Our target was SdhE, an FAD assembly factor from Gammaproteobacteria. The site was a largely helical surface near the start of the chain, mixing acidic and hydrophobic side chains.

Here is the target sequence: MRELDIILQRFLDRRYHQLAETDQLRFAELLDQADQDIMAWLLGTSQPGDPISLKLIDEIRSTSGEV

We began with this 80-residue minibinder: MSEELVREFNRFVYEYVRTEASRFSSVEEFMRALDSAIRSFLRDREREGVDLLEKYERGLLGILALARRQAVREIKRANS

In silico complex, binder last:
Amino acid sequence: MRELDIILQRFLDRRYHQLAETDQLRFAELLDQADQDIMAWLLGTSQPGDPISLKLIDEIRSTSGEV
Amino acid sequence: MSEELVREFNRFVYEYVRTEASRFSSVEEFMRALDSAIRSFLRDREREGVDLLEKYERGLLGILALARRQAVREIKRANS
């Protein structure tokens, strides 16, 4: 999914390197999910079950709104 | 380490996946080629590259995970 790739690449460019190593690992694990699941989380139509993933989704959404 | 080197590195990885992944039939072989390409990229940048290389094994896991996802899609596309 090209839109998802663009969003995630922007997050890698702007925020990812500032995260703690444990959060960086959790991001890598998040990417094991299906594209439609990740996209639903980013759009707010669904939520992941754990608080760290919820935080990461919020971080990714925040960087997608910045130009 | 400069933000510009990080962006340049991220762009290098992204473009490498887009241009090279379809030449492989195995994601694992592609990921080994990507590892070699990354090390070559960083070596060409000497001091700044050494700093980024130190972070390669700790802080770049997400970059590699995204590259792997993109490579899987490119390889499947080439084989369909």
């Amino acid at each position: 999914m090209r839109e998802l790739d663009i969003i995630l690449q922007r997050f890698l460019d702007r925020r990812y390197h500032q995260l703690a190593e444990t959060d960086q690992l959790r991001f890598a694990e998040l990417l094991d999910q299906a594209d439609q699941d990740i996209m639903a989380w980013l759009l707010g139509t669904s939520q992941p079950g754990d608080p760290i993933s919820l935080k990461l989704i919020d971080e990714i959404r925040s960087t997608s709104g910045e130009v | 380490m400069s933000e510009e080197l990080v962006r340049e590195f991220n762009r290098f990885v992204y473009e490498y996946v887009r241009t090279e992944a379809s030449r492989f039939s195995s994601v694992e072989e592609f990921m080994r080629a990507l590892d070699s390409a990354i090390r070559s990229f960083l070596r060409d940048r000497e001091r700044e590259g050494v700093d980024l290389l130190e972070k390669y094994e700790r802080g770049l896991l997400g970059i590699l995970a995204l590259a792997r996802r993109q490579a899987v899609r490119e390889i499947k596309r080439a084989n369909s």

Its first and third helices faced the target. Every structure and binding effect here was predicted from computed interfaces, not measured.

## Candidate 1: N10K

In the N10K variant, the predicted interaction with the target was weakened. On helix 1, binder Asn10 had hydrogen-bonded to target Asp13. Lysine formed a salt bridge there and leaned on target His17, so a complementary charge was apparently not enough at this position.

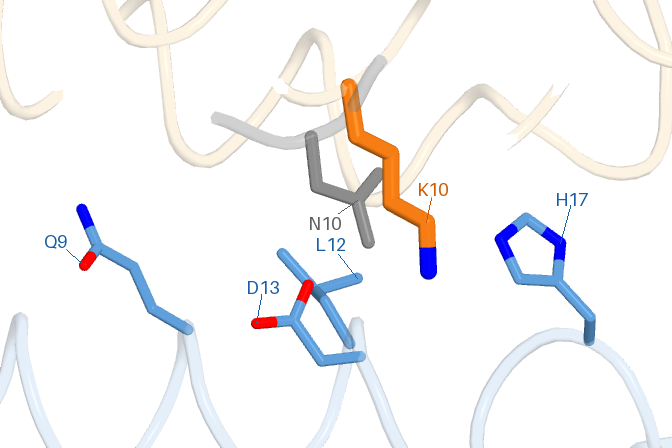
N10K with target Gln9, Leu12, Asp13 and His17; close-ups show the old side chain gray, the new one orange and target residues blue. Here and below, any dashes link polar atoms that lie close in one sampled model; the text counts only contacts that most of the models share.

## Candidate 2: G59T/R69Y

With G59T/R69Y, both on helix 3, the modelled grip loosened. Binder Gly59 had grazed the target, while Arg69 bonded to target Asp35 and nearby backbone. The variant could not be placed reliably, so losing that salt bridge is only a possible cause.

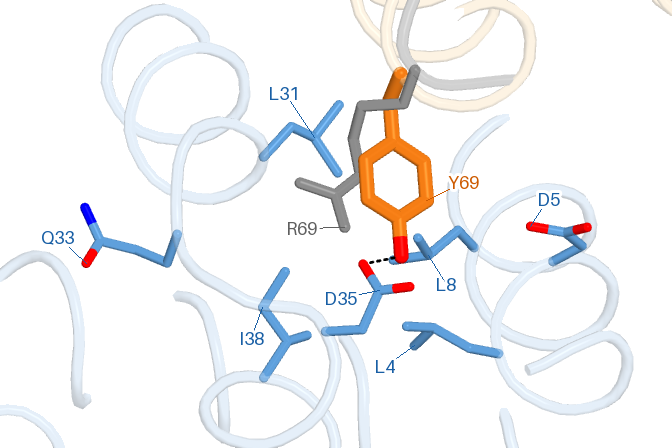
R69Y among target Leu31, Gln33 and Asp35.

## Candidate 3: N10Y/G62Y

The N10Y/G62Y variant showed greatly reduced predicted binding. Binder Asn10 had hydrogen-bonded to target Asp13, and the backbone of binder Gly62 to target Tyr16. No trustworthy arrangement emerged; perhaps the bulky rings did not fit.

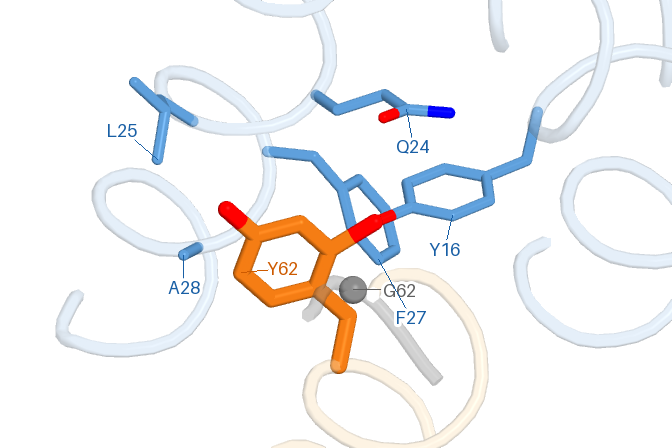
G62Y with target Tyr16, Gln24 and Phe27.

## Candidate 4: A65K

In the A65K variant, the computed interaction was strengthened. On helix 3, lysine kept alanine's packing against target Ala28 and Leu31 and added a salt bridge to target Asp32. Notice the likely logic: a hydrocarbon stem for the nonpolar patch, and a positive tip for the acid beside it. This became the parent sequence.

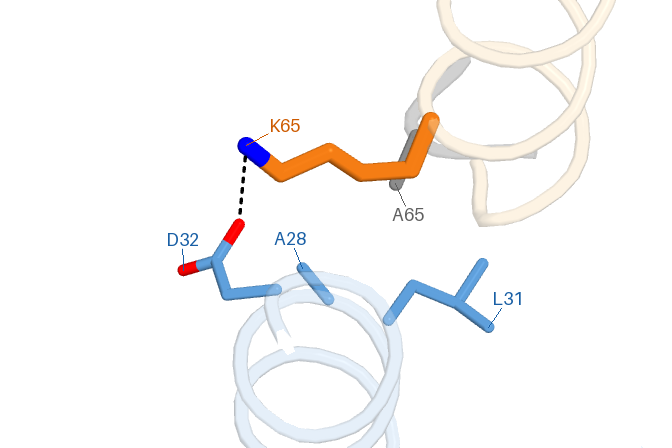
A65K with target Ala28, Leu31 and Asp32.

## Candidate 5: N10F/Q70S

The predicted grip of N10F/Q70S loosened sharply. Binder Asn10 had hydrogen-bonded to the target's Asp13 and Leu12 backbone, and binder Gln70 had rested on target Asp5. A phenyl ring cannot replace those bonds, though without a dependable structure we cannot blame it alone.

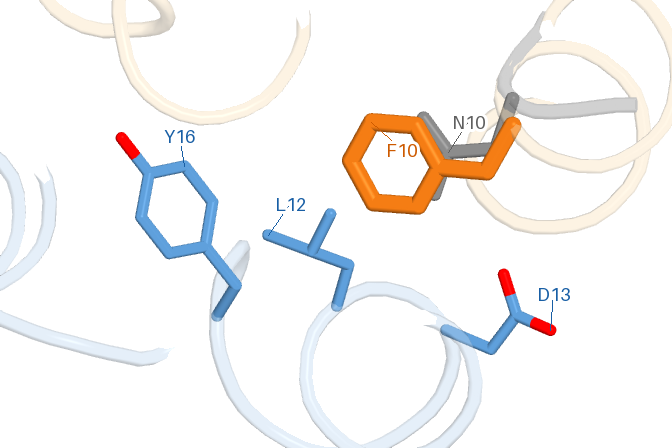
N10F with target Leu12, Asp13 and Tyr16.

## Candidate 6: Y14R/L61M

The Y14R/L61M variant showed greatly improved predicted binding. On helix 1, binder Arg14 kept tyrosine's contact with target Gln9 and added a salt bridge to target Asp13. Binder Met61, like the leucine before it, only brushed the target. Meanwhile, binder Val6, Arg7 and Asn10 gained contacts with target Tyr16, His17 and Gln9, respectively, although binder Leu60 lost its hold. A better-seated first helix is a plausible explanation, and both mutations were carried forward.

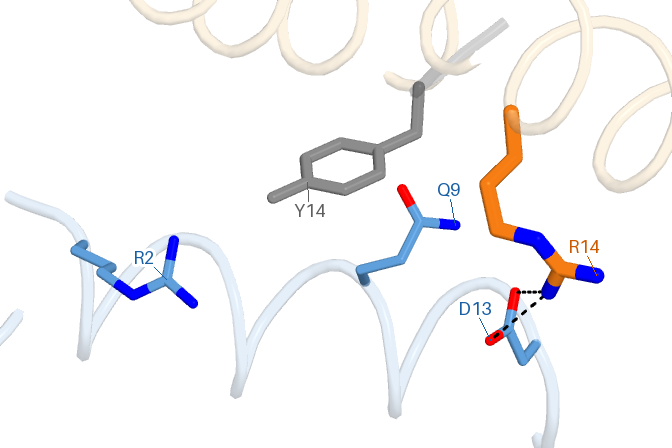
Y14R with target Arg2, Gln9 and Asp13.

## Candidate 7: K55N

With K55N, the modelled interaction was weakened. Binder Lys55, on helix 3, had lain against target Glu21, whereas asparagine found no lasting contact. The shorter, neutral side chain probably sacrificed both reach and attraction.

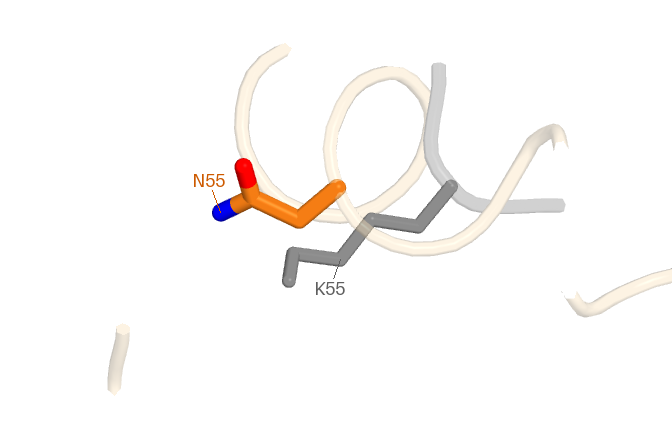
K55N, with the old binder laid onto the new pose and no target residue near enough to draw.

## Candidate 8: K55E

The computed grip of K55E loosened markedly. Glutamate gave up target Glu21 and merely skimmed target Gln24, and the recently gained helix 1 contacts vanished. So position 55 favored positive over neutral over negative, as we might expect near an acid.

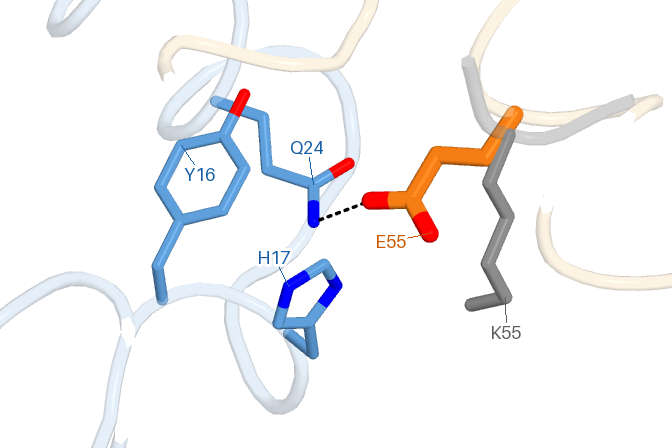
K55E with target Tyr16, His17 and Gln24, the old binder laid onto the new pose.

## Candidate 9: R58I/R69F

The R58I/R69F variant showed reduced predicted binding. Binder Ile58 engaged target Glu21, Gln24 and Leu25, where arginine had made only glancing contact. Binder Phe69 nestled against target Leu4, Leu8 and Leu31, but the salt bridges to target Asp5 and Asp35 disappeared, as did some helix 1 contacts. The new packing apparently could not repay those losses.

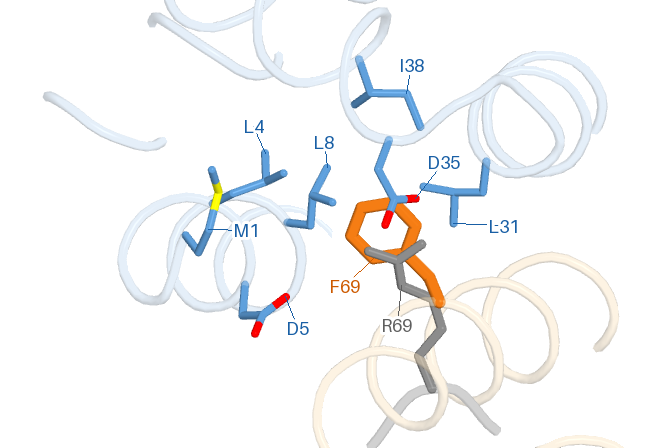
R69F among target Leu4, Asp5, Leu8, Leu31 and Asp35.

## Candidate 10: R73H

In the R73H variant, the predicted interaction was essentially preserved. Binder Arg73, on helix 3, had touched target Arg2 and paired with target Asp5; histidine only grazed Arg2. That salt bridge seemed dispensable, but the parent sequence stayed unchanged.

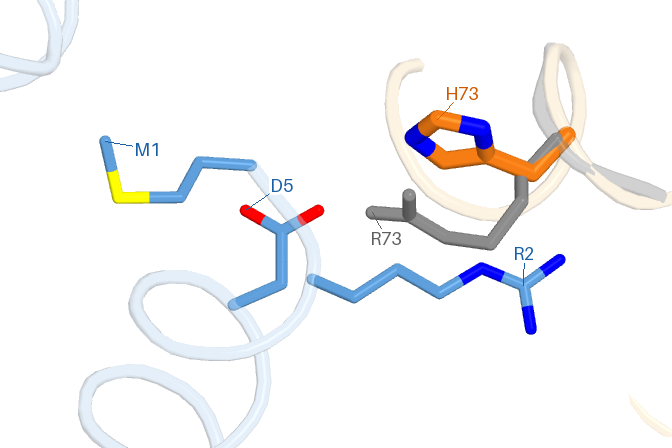
R73H with target Met1, Arg2 and Asp5.

## Candidate 11: L66M/Q70E

The modelled grip of L66M/Q70E loosened. Compared with leucine, binder Met66 added target Phe27 and Leu31 but lost target Gln9. Binder position 70 remained marginal, and binder Asn10 stopped packing against target Leu12. Extra negative charge near target Asp5 may have hurt, but the contacts did not settle it.

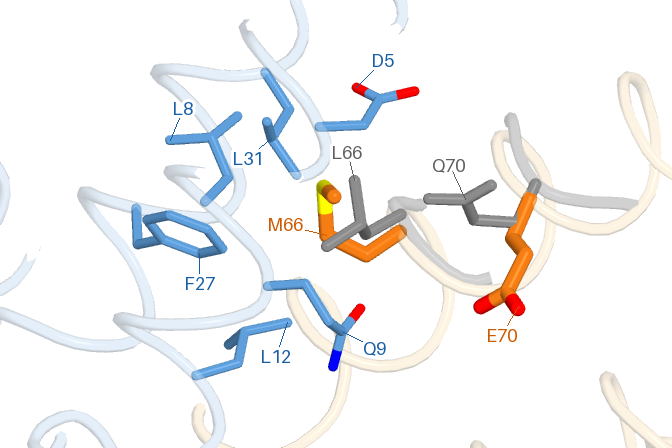
L66M/Q70E with target Asp5, Gln9, Leu12 and Phe27.

## Candidate 12: D44E/L66V

The D44E/L66V variant showed improved predicted binding. Binder position 44, on helix 2, made no stable target contact before or after. Binder Val66 kept target Leu8 and Leu12, exchanging the target's polar Asp5 and Gln9 for Phe27, while binder Arg69 settled against target Asp5. Valine plausibly matched this hydrophobic patch better, although it was never tested alone. Both mutations entered the parent sequence.

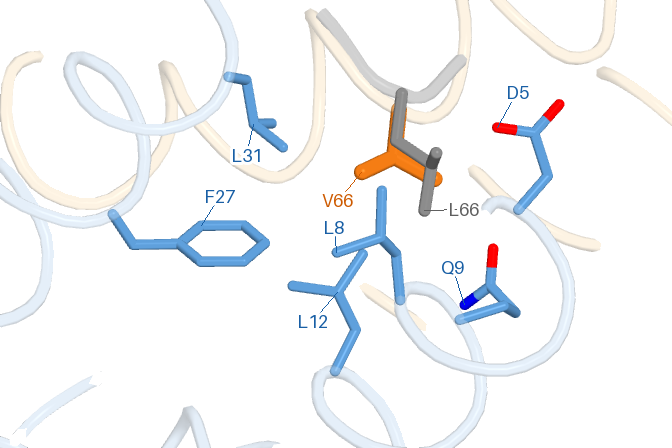
L66V with target Leu8, Leu12 and Phe27.

## Candidate 13: L53R/G59E/L60F/M61A

With L53R/G59E/L60F/M61A, all on helix 3, the computed interaction was strengthened. Binder Glu59 kept glycine's backbone hydrogen bond to target Tyr16 and added packing on target Glu21 and Gln24, despite the like charge of Glu21. Binder Arg53 and Phe60 made no lasting contact, and Ala61 largely gave up methionine's contact with target Ala28. The added packing may have outweighed the repulsion, but we cannot assign individual credit. All four were kept.

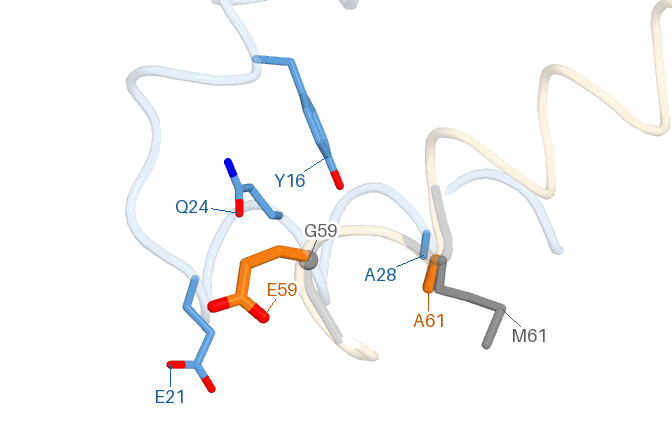
G59E/M61A with target Tyr16, Glu21, Gln24 and Ala28.

## Candidate 14: R7Q/R14H/R58V/V66Q

The predicted grip of R7Q/R14H/R58V/V66Q loosened. Binder Gln7 still touched target His17, but binder His14 and Val58 lost the salt bridges to target Asp13 and Glu21. Binder Gln66 hydrogen-bonded to target Asp5 and left target Phe27, bringing a polar group to the hydrophobic patch. New salt bridges from binder Arg11 and Arg73 evidently did not compensate.

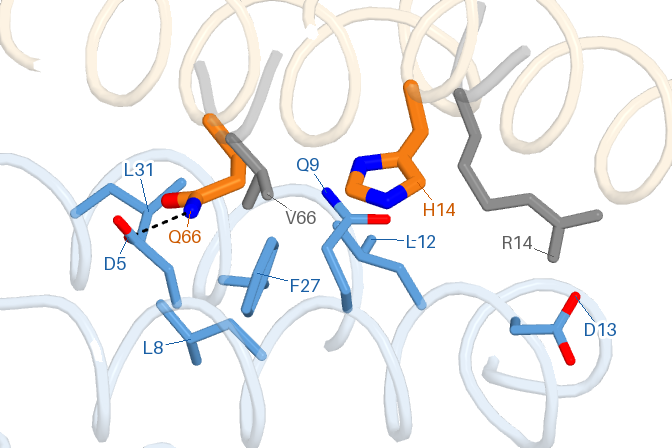
R14H/V66Q with target Asp5, Leu8, Leu12, Asp13 and Phe27.

## Candidate 15: E3W/N10D/R58E/K65E

The E3W/N10D/R58E/K65E variant showed severely reduced predicted binding. Binder Glu3 had rested on target His17 and Gln18, binder Asn10 had bonded to target Asp13, and binder Arg58 and Lys65 had paired with target Glu21 and Asp32. Setting acids opposite those acids probably caused repulsion, though the new complex was too uncertain to confirm it.

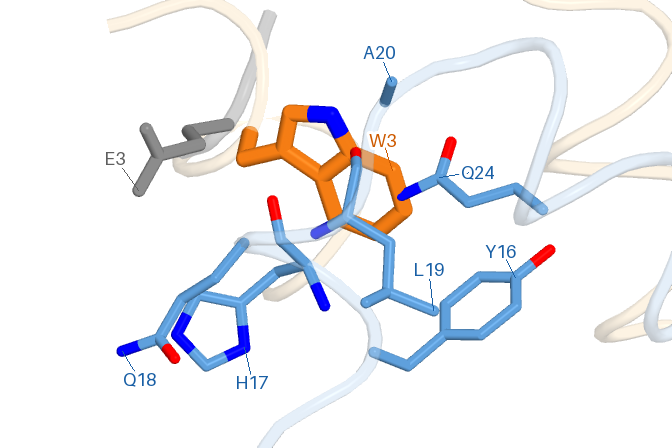
E3W with target His17 and Gln18, the variant laid onto the earlier design's pose.

## Candidate 16: R7M/R58E/A61L/V66R

In the R7M/R58E/A61L/V66R variant, the modelled interaction was greatly weakened. Binder Arg7 had leaned on target His17, and binder Ala61 had grazed target Ala28. With no reliable structure, we can only infer that binder Glu58 repelled target Glu21, or that binder Arg66 was too large and charged for valine's hydrophobic seat.

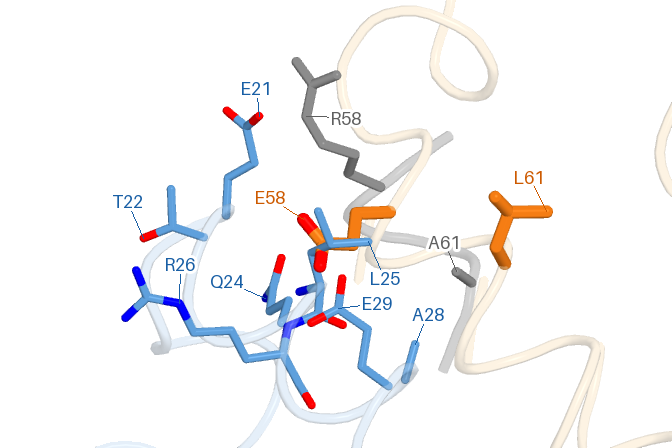
R58E/A61L with target Glu21, Leu25 and Ala28, the variant laid onto the earlier design's pose.

## The design and its lessons

The best design was candidate 13, carrying Y14R/D44E/L53R/G59E/L60F/L61A/A65K/L66V. It was predicted to bind far better than the start, with a confidently modelled interface.

Here is its sequence: MSEELVREFNRFVREYVRTEASRFSSVEEFMRALDSAIRSFLREREREGVDLREKYEREFAGILKVARRQAVREIKRANS

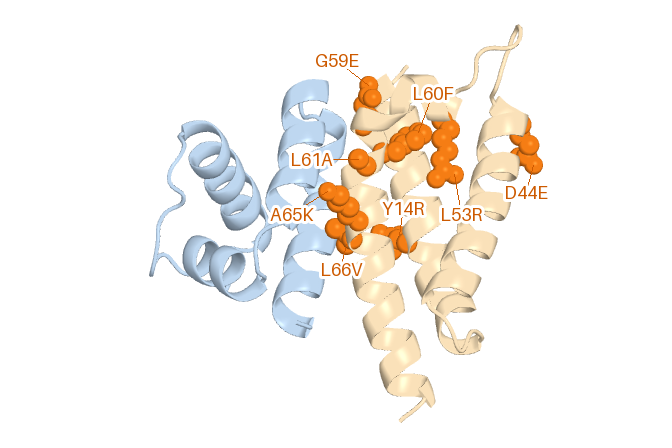
The final complex, with the target pale blue, the binder pale orange and side chains that differ from the start as orange spheres.

So what did this target want? The predictions favored a hydrophobic center ringed by positive charge. In the center, binder Ile63 and a compact Val66 covered target Leu8, Leu12, Tyr16 and Phe27. Around them, binder Arg14 met target Asp13, binder Arg58 met target Glu21, binder Lys65 met target Asp32, and binder Arg69 met target Asp5 and Asp35. The models also preferred lysine at binder position 55 and a small, hydrogen-bonding asparagine at 10, while position 73 tolerated histidine.

The predictions argued against lysine or aromatic rings at binder position 10, rings at 62 or 69, polar or charged residues at 66, and acids at 55, 58 or 65, although glutamate at 59 was accommodated. Most of those warnings came from combined mutations, so take them as inferences about what this surface is expected to prefer.